# Reading the interface between a nanobody and a bacterial ferredoxin

A tryptophan on a strand, with acidic side chains nearby, was the most distinctive residue of this binding site. It belonged to the target, the ferredoxin component of a bacterial dibenzofuran dioxygenase. The binder was a nanobody (VHH) of 115 residues.

Target sequence: MTNNDVEVALPNVEGRTWRRACAAHDVPEDEGLCVGTLPPVSVFVTEGEYFCIDDTCTHETYSLADGWVADGFVECALHLAKFNLRTGEPLAPPATTAVAVHPVALVDGVLYVALPSAYLIKE

Starting binder sequence: QLQLVESGGGLVQAGGSMRLSCAASRNTADLAVGWHRQAPGKQRELVAKIIGEATYYADSVKGRFTISRDNTKNTVYLQMNSLKVEDTAVYYCAARPSGGYWKYWGQGTQVTVSS

Predicted complex (target, then binder):
Amino acid sequence: MTNNDVEVALPNVEGRTWRRACAAHDVPEDEGLCVGTLPPVSVFVTEGEYFCIDDTCTHETYSLADGWVADGFVECALHLAKFNLRTGEPLAPPATTAVAVHPVALVDGVLYVALPSAYLIKE
Amino acid sequence: QLQLVESGGGLVQAGGSMRLSCAASRNTADLAVGWHRQAPGKQRELVAKIIGEATYYADSVKGRFTISRDNTKNTVYLQMNSLKVEDTAVYYCAARPSGGYWKYWGQGTQVTVSS
């Protein structure tokens, strides 16, 4: 998608649309920030790199944004599962199903996420 | 509107223990509550949080600090054991809604650990 007021185009990602997520400085370092999409997604930062994954833990219906970020993983709030922020893969049981991962771009201090068209923006 | 007031800070010798309290103006059971600290010349860091019954700790304090919540008193505690000089900081109680950011902050309480 090209905007007449924007000089920098985000790269095309097949089957996805870039959505504004948040200002990069709003993302907490040790936890995540939930973006109001349906299904919801969350943005994370670790070691200066940004990631976006589905917010709902695949083991239990908990928000991953409320978890704890360490060593490139997010741990769900009840310590039931850890997920790799880059790949979405669970580290070990009890979780066995990966969470979906979405591309992230940082443009002028604003984070964008490339979401499938089925993901809806709340309101 | 939520007000948070910390208490219990002060001076303690290394190896000692101290308990901080965070009194809230209303029930916080629906919020995450956490303790942040800021040492001189350092960035503020989250050291412990509680959401529902789940607790989380930074590696630097794991095994030494315990966060707990008493909803009958609208109070969250931080029990600090085996204190080190490196634990010297202003400690802040803060609260946030699920998925959001740390919206409500106390004024902080000084903890000083002497050798």

Residues were numbered sequentially along each chain, with no antibody numbering scheme. Every structure and outcome described here was computed, by predicting the complex and assessing its interface, and none was measured.

In the starting model, the target's tryptophan, Trp68, lay against the binder's Leu46, Lys49 and Tyr56, while the binder's CDR3 loop faced target Glu31 and Asp66. Each step made one change to the best design so far and was judged against that design.

Step 1. The predicted effect of S98T was weaker binding. Ser98, in the binder's CDR3, had formed a hydrogen bond with target Asp66. Threonine retained a hydroxyl but added a methyl branch, which may have crowded the loop or turned the hydroxyl away. The variant could not be placed reliably on the target, so this remained an inference, and serine stayed.

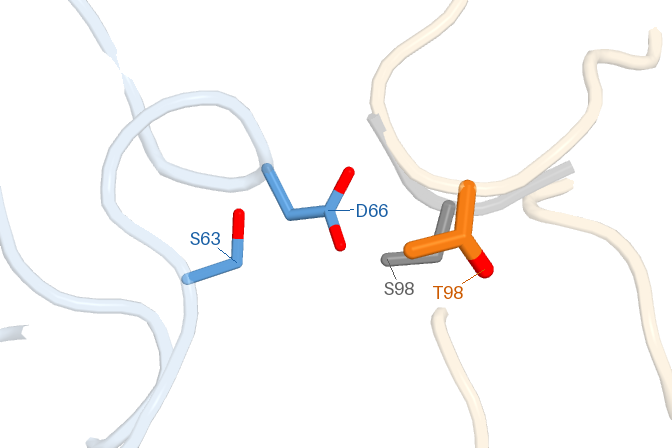
S98T is shown beside target Ser63 and Asp66, with the old side chain in gray, the new one in orange and the target's residues in blue. In every panel, a dashed line is a polar contact in that particular model; a bond that most other predictions lack is treated as absent in the text.

Step 2. The model suggested that W102R left affinity lower than before. The binder's Trp102, also in CDR3, had both rested against target Glu31 and hydrogen-bonded to it. Arginine offered a complementary charge, but no dependable arrangement of the complex emerged. A flexible cation was apparently a poor substitute for the broad, rigid indole ring, and the change was dropped.

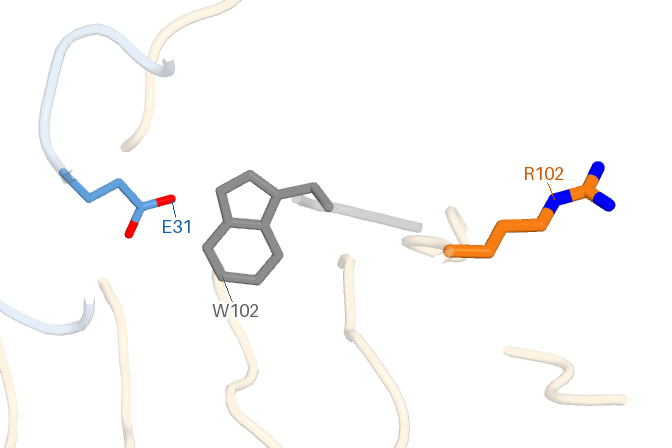
W102R is shown near target Glu31, with the variant laid onto the earlier design's pose.

Step 3. For Y56I, the computed binding outlook was negative. In the binder's CDR2, Tyr56 had lain across target Gly67, Trp68, Glu75, Ala77 and His79, with hydrogen bonds to the backbone of Glu75, Cys76 and Ala77. Where isoleucine sat was uncertain. Being shorter and branched close to the backbone, it may have been unable to reach across this surface, and it was not kept.

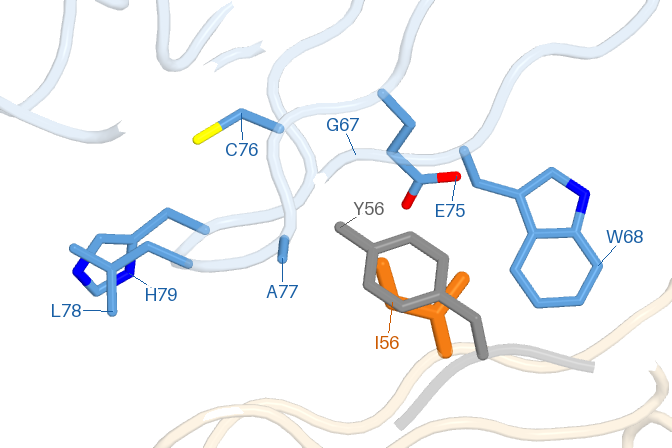
Y56I is shown with target Gly67, Trp68 and the stretch from Glu75 to His79.

Step 4. With S98D, the modelled complex seemed far more loosely bound. The binder lost the hydroxyl that had bonded to target Asp66 and received a carboxylate in its place. The prediction gave no trustworthy contacts, but repulsion between the acids was a plausible reason for so large a drop. The change was discarded.

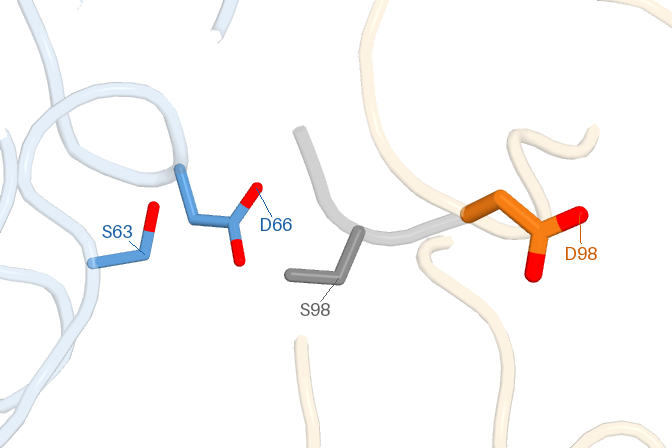
S98D is shown near target Ser63 and Asp66, with the variant superimposed on the earlier design's pose.

Step 5. The expected effect of W102A was that binding weakened. Alanine had neither the ring that had covered target Glu31 nor the NH group that had bonded to it. The binder's position became uncertain, consistent with the loss of a useful support, and Trp102 was retained.

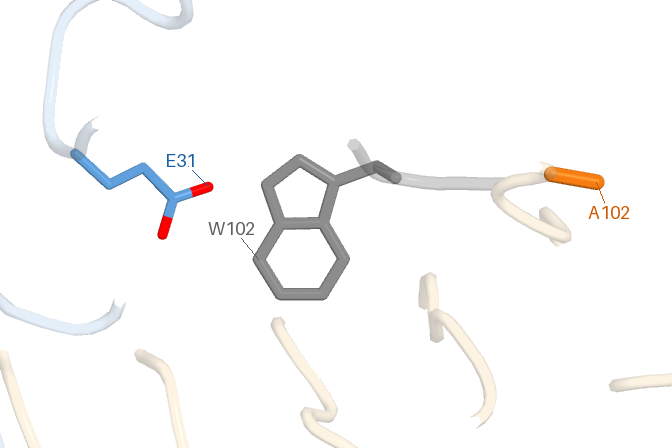
W102A is shown beside target Glu31, with the variant overlaid on the earlier design's pose.

Step 6. The model suggested that G99L left affinity far lower than before. Gly99 in the binder's CDR3 had used its backbone to hydrogen-bond with target Asp66 and with the backbone of target Cys34. The leucine variant had no convincing fit. Such a close backbone approach probably left little room for a side chain, or needed a bend that glycine made easily, and glycine stayed.

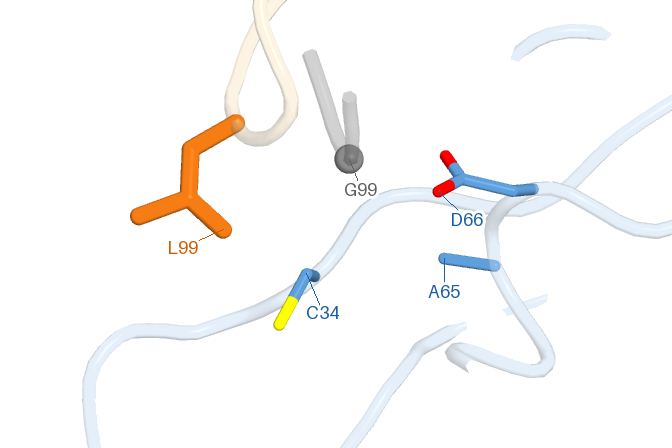
G99L is shown with target Cys34, Ala65 and Asp66.

Step 7. The predicted binding outlook for W102H was unfavorable. Histidine, like tryptophan, was aromatic and could in principle donate a hydrogen bond to target Glu31, yet the model could not settle on a placement. Together with the arginine and alanine results, this suggested that the size and shape of the indole mattered. The change was set aside.

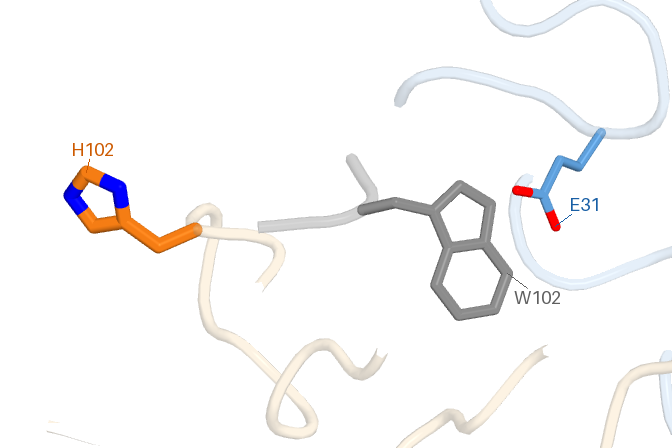
W102H is shown next to target Glu31, with the variant placed on the earlier design's pose.

Step 8. With I51R, the predicted complex seemed less tightly bound. Ile51 in the binder's CDR2 had been in contact with target Asp66, so arginine brought a positive charge toward an acid. No reliable structure showed whether they paired. The position may have suited a compact nonpolar side chain better than a long charged one, and isoleucine remained.

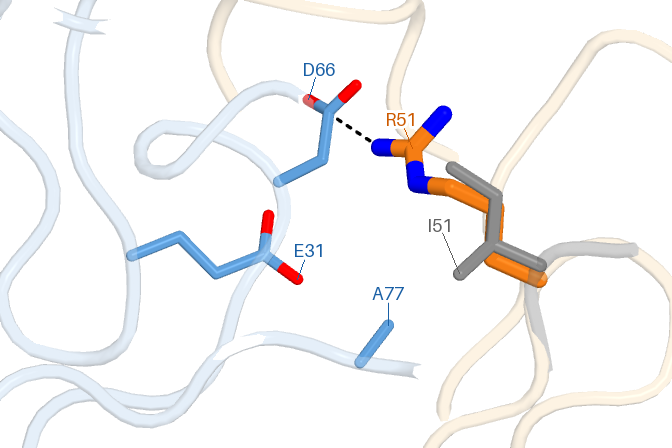
I51R is shown with target Glu31, Asp66 and Ala77.

Step 9. The computed effect of R96E was much weaker binding. Arg96 in the binder's CDR3 had formed salt bridges with target Glu31 and Asp66. Glutamate reversed the charge, presumably turning attraction into repulsion at the center of this acidic patch, although its own contacts could not be established. Arg96 was kept.

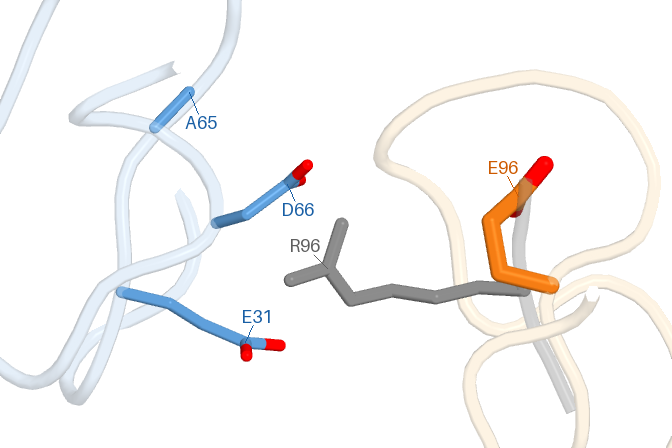
R96E is shown near target Glu31, Ala65 and Asp66, with the variant laid onto the earlier design's pose.

Step 10. The model suggested that S98G lowered affinity for the target. Glycine removed the binder's hydroxyl link to target Asp66 and probably loosened the loop, and the resulting complex was poorly defined. Since glycine added neither bulk nor charge, serine appeared to contribute more than just its small size. The starting sequence was still the best design so far.

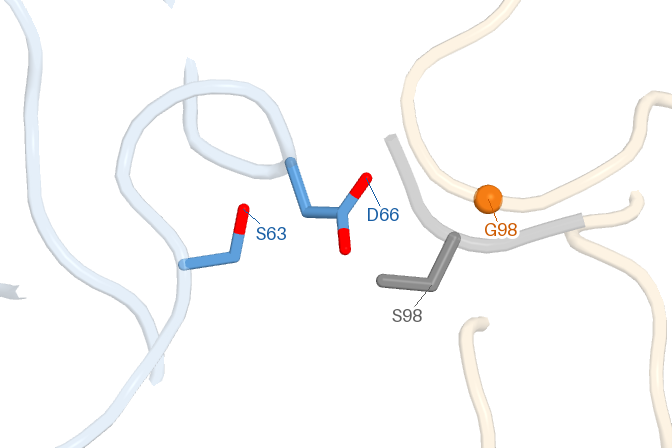
S98G is shown beside target Ser63 and Asp66.

Step 11. For A58R, the predicted binding outlook was positive. Ala58 in the binder's CDR2 had only grazed target Trp68. Arginine lay against that ring and also formed a salt bridge with target Asp30. Its length and charged tip seemed well matched to a spot where an aromatic surface adjoined an acid. A58R was carried forward.

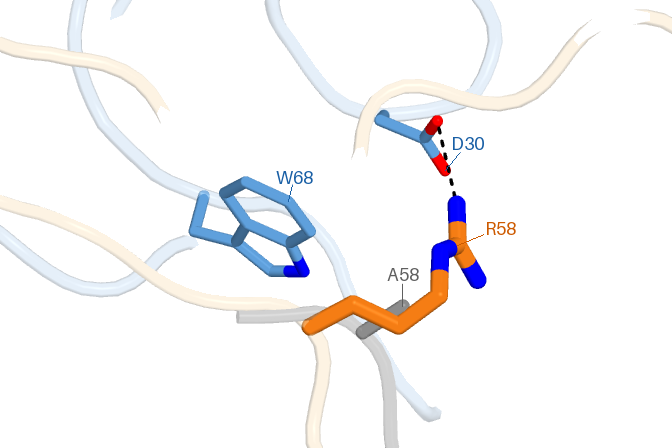
A58R is shown with target Asp30 and Trp68.

Step 12. With I51K, the modelled complex seemed more loosely bound. Lysine replaced isoleucine's packing against target Asp66 with a salt bridge, and the binder's Arg96 gained packing against target Glu31, so the contacts alone did not explain the decline. Possibly the new pair failed to repay the cost of taking lysine out of water, since Arg96 already paired with Asp66. As with arginine here, the change was rejected.

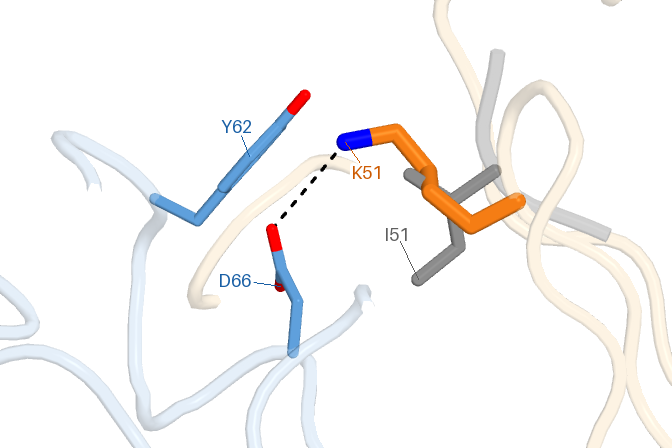
I51K is shown with target Tyr62 and Asp66.

Step 13. The predicted effect of G99W was that binding became far weaker. The largest side chain now occupied the place where the binder's backbone had bonded to target Cys34 and Asp66, and no credible docking resulted. This echoed the leucine result and supported the inference that the loop could not accommodate bulk here. The A58R design remained the best so far.

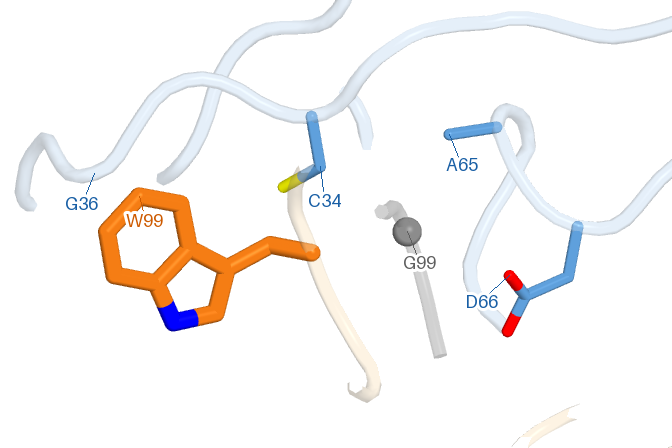
G99W is shown with target Cys34, Gly36, Ala65 and Asp66.

Step 14. The model suggested that A32V left affinity about where it was. Ala32 in the binder's CDR1 had made no consistent contact, and valine just brushed target Asp66. Meanwhile the binder's Tyr56 lost its packing against target Gly67. These small differences may have offset each other, and the change was not adopted at this step.

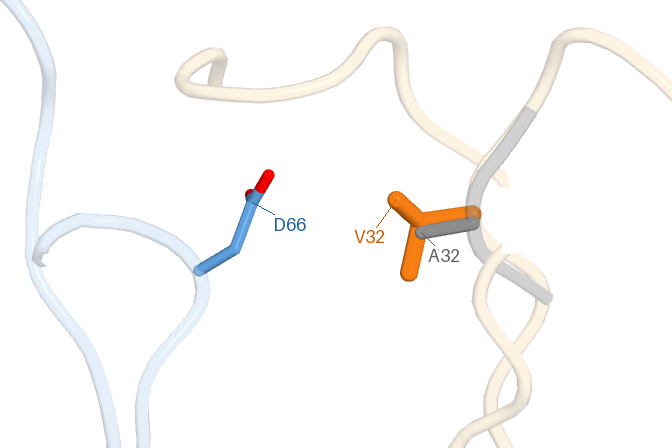
A32V is shown near target Asp66.

Step 15. The computed binding outlook for Y56M was favorable. In the A58R design, the binder's Tyr56 had rested on target Gly67, Trp68 and Ala77 and hydrogen-bonded to the Ala77 backbone. Methionine gave up that bond but kept the packing and extended it to target Glu75, while the binder's Arg96 gained packing against Glu31. A long, flexible side chain may have followed this surface better than either rigid tyrosine or short, branched isoleucine. Y56M+A58R became the best design so far.

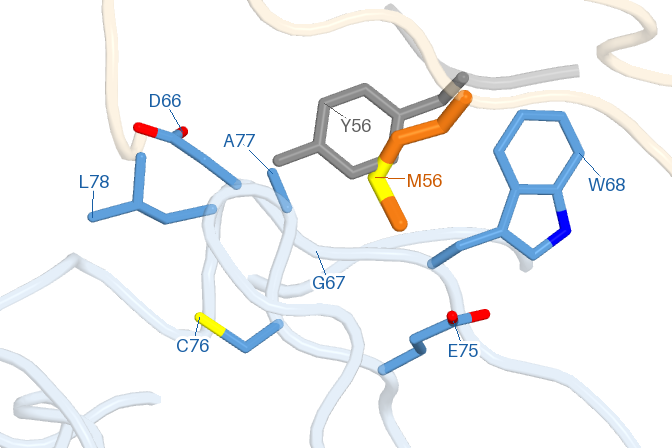
Y56M is shown with target Asp66 to Trp68 and Glu75 to Leu78.

Step 16. With S98D, now made in Y56M+A58R, the predicted complex again seemed more loosely bound. This time the new aspartate could be located, close to the like charge of target Asp66, where serine had made a hydrogen bond. The binder's Ala54 lost its packing against target Ala77, and its Arg96 lost both packing against Glu31 and a hydrogen bond to the target's Gly32 backbone. New contact between binder Tyr101 and target Leu33 apparently did not compensate, and serine stayed.

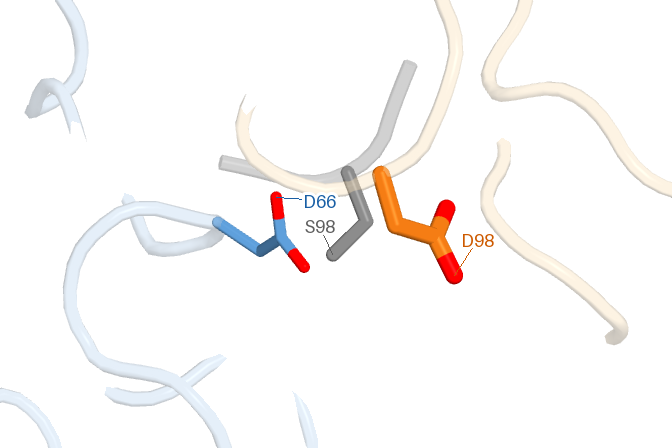
S98D is shown beside target Asp66.

Step 17. The expected effect of A54I was that binding became neither stronger nor weaker. Ala54 in the binder's CDR2 had touched target Ala77, and isoleucine reached Tyr62 and Leu78 as well. Those aromatic and aliphatic neighbors suited it chemically, and the contacts did not reveal why the wider packing brought no gain. Alanine was retained.

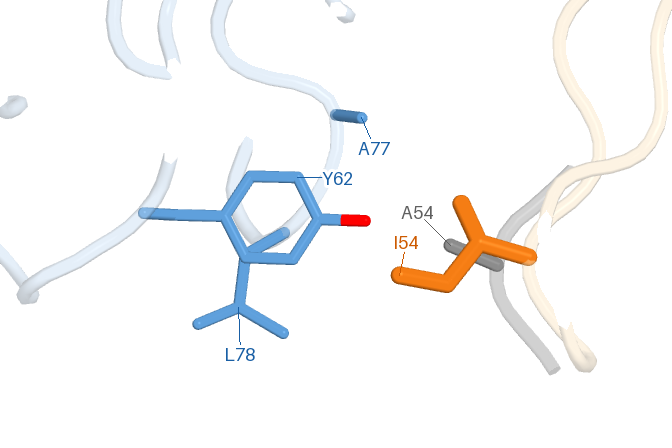
A54I is shown with target Tyr62, Ala77 and Leu78.

Step 18. The model suggested that W102R, repeated in Y56M+A58R, left affinity lower than before. Tryptophan's hold on target Glu31 vanished, arginine found no lasting partner, and the binder shifted. Its Leu46 and Lys49 lost packing against Glu31, and Lys49 lost its bond to the target's Gly67 backbone. The binder's Lys49, Ile51 and Arg96 made new contacts with target Asp66, Tyr62 and Ser63, respectively. Trp102 thus appeared to help set the binder's orientation, and it was kept.

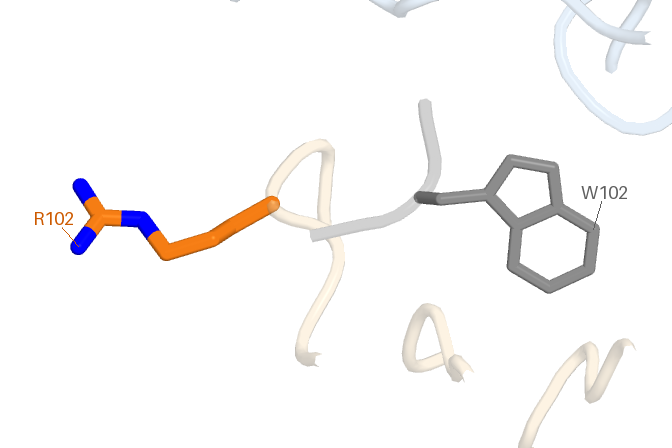
W102R is shown with the old binder laid onto the new pose and no target residue near enough to be drawn.

Step 19. For A32V, this time made in Y56M+A58R, the predicted binding outlook was positive. Valine again only brushed target Asp66, where alanine had made no regular contact. Elsewhere, the binder's Met56 gained packing against target Cys76 and His79, and its Thr55 backbone gained a hydrogen bond to His79. Binder Leu46 lost packing against target Asp30, as did Lys49 and Arg96 against Glu31. The benefit was probably indirect, perhaps a small reseating that methionine at position 56 could exploit and tyrosine could not. The change was kept.

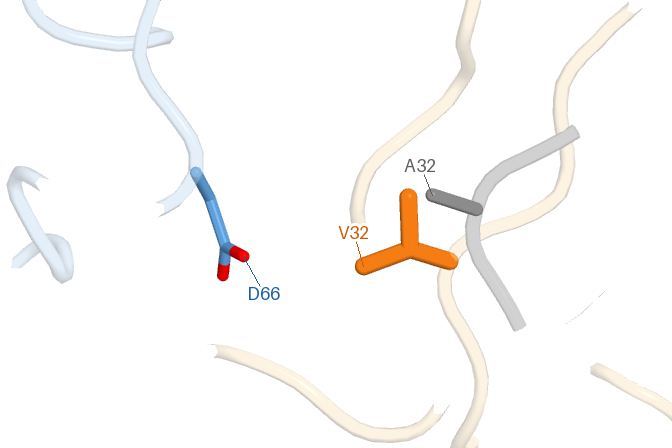
A32V is shown beside target Asp66.

The best design overall was A32V+Y56M+A58R, which ranked far above the start in the predictions and had a confidently modelled interface.

Final binder sequence: QLQLVESGGGLVQAGGSMRLSCAASRNTADLVVGWHRQAPGKQRELVAKIIGEATMYRDSVKGRFTISRDNTKNTVYLQMNSLKVEDTAVYYCAARPSGGYWKYWGQGTQVTVSS

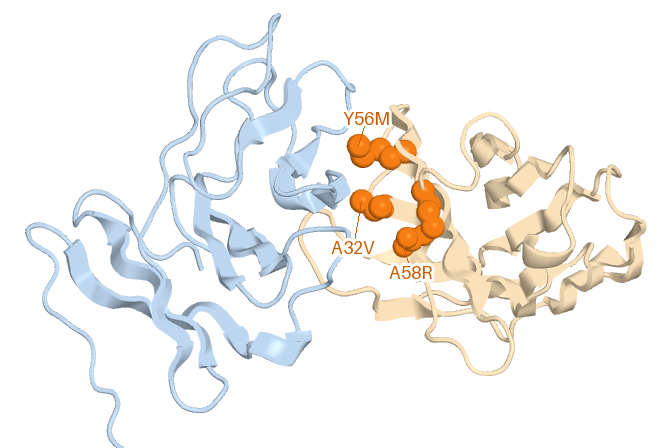
The whole final complex is shown with the target in pale blue, the binder in pale orange and the side chains that differ from the start as orange spheres.

Against the target's acidic patch, the predictions favored precisely placed charges and hydrogen bonds. The binder did best with arginine at 96 to bridge Glu31 and Asp66, serine at 98 to bond with Asp66, glycine at 99 to bring the backbone up to Cys34, and tryptophan at 102 to cover Glu31. In the final model, binder Lys49 also paired with target Glu31, Leu46 lay against Glu31 and Trp68, and Tyr101 met Asp26 and Leu33, although those binder positions were never varied.

Around target Trp68, the predictions favored long side chains: methionine at binder position 56 to spread across the neighboring surface, and arginine at 58 to lie on the ring and reach Asp30. Valine at 32 helped only with Met56 present, and position 54 accepted alanine or isoleucine about equally. They weighed most heavily against acids at 96 or 98 and bulk at 99, and also against isoleucine at 56 and every replacement tried for Ser98 or Trp102. Even at this acidic site, added positive charge was favored only at 58 among the places tried, while 51 did better with isoleucine and 102 with tryptophan.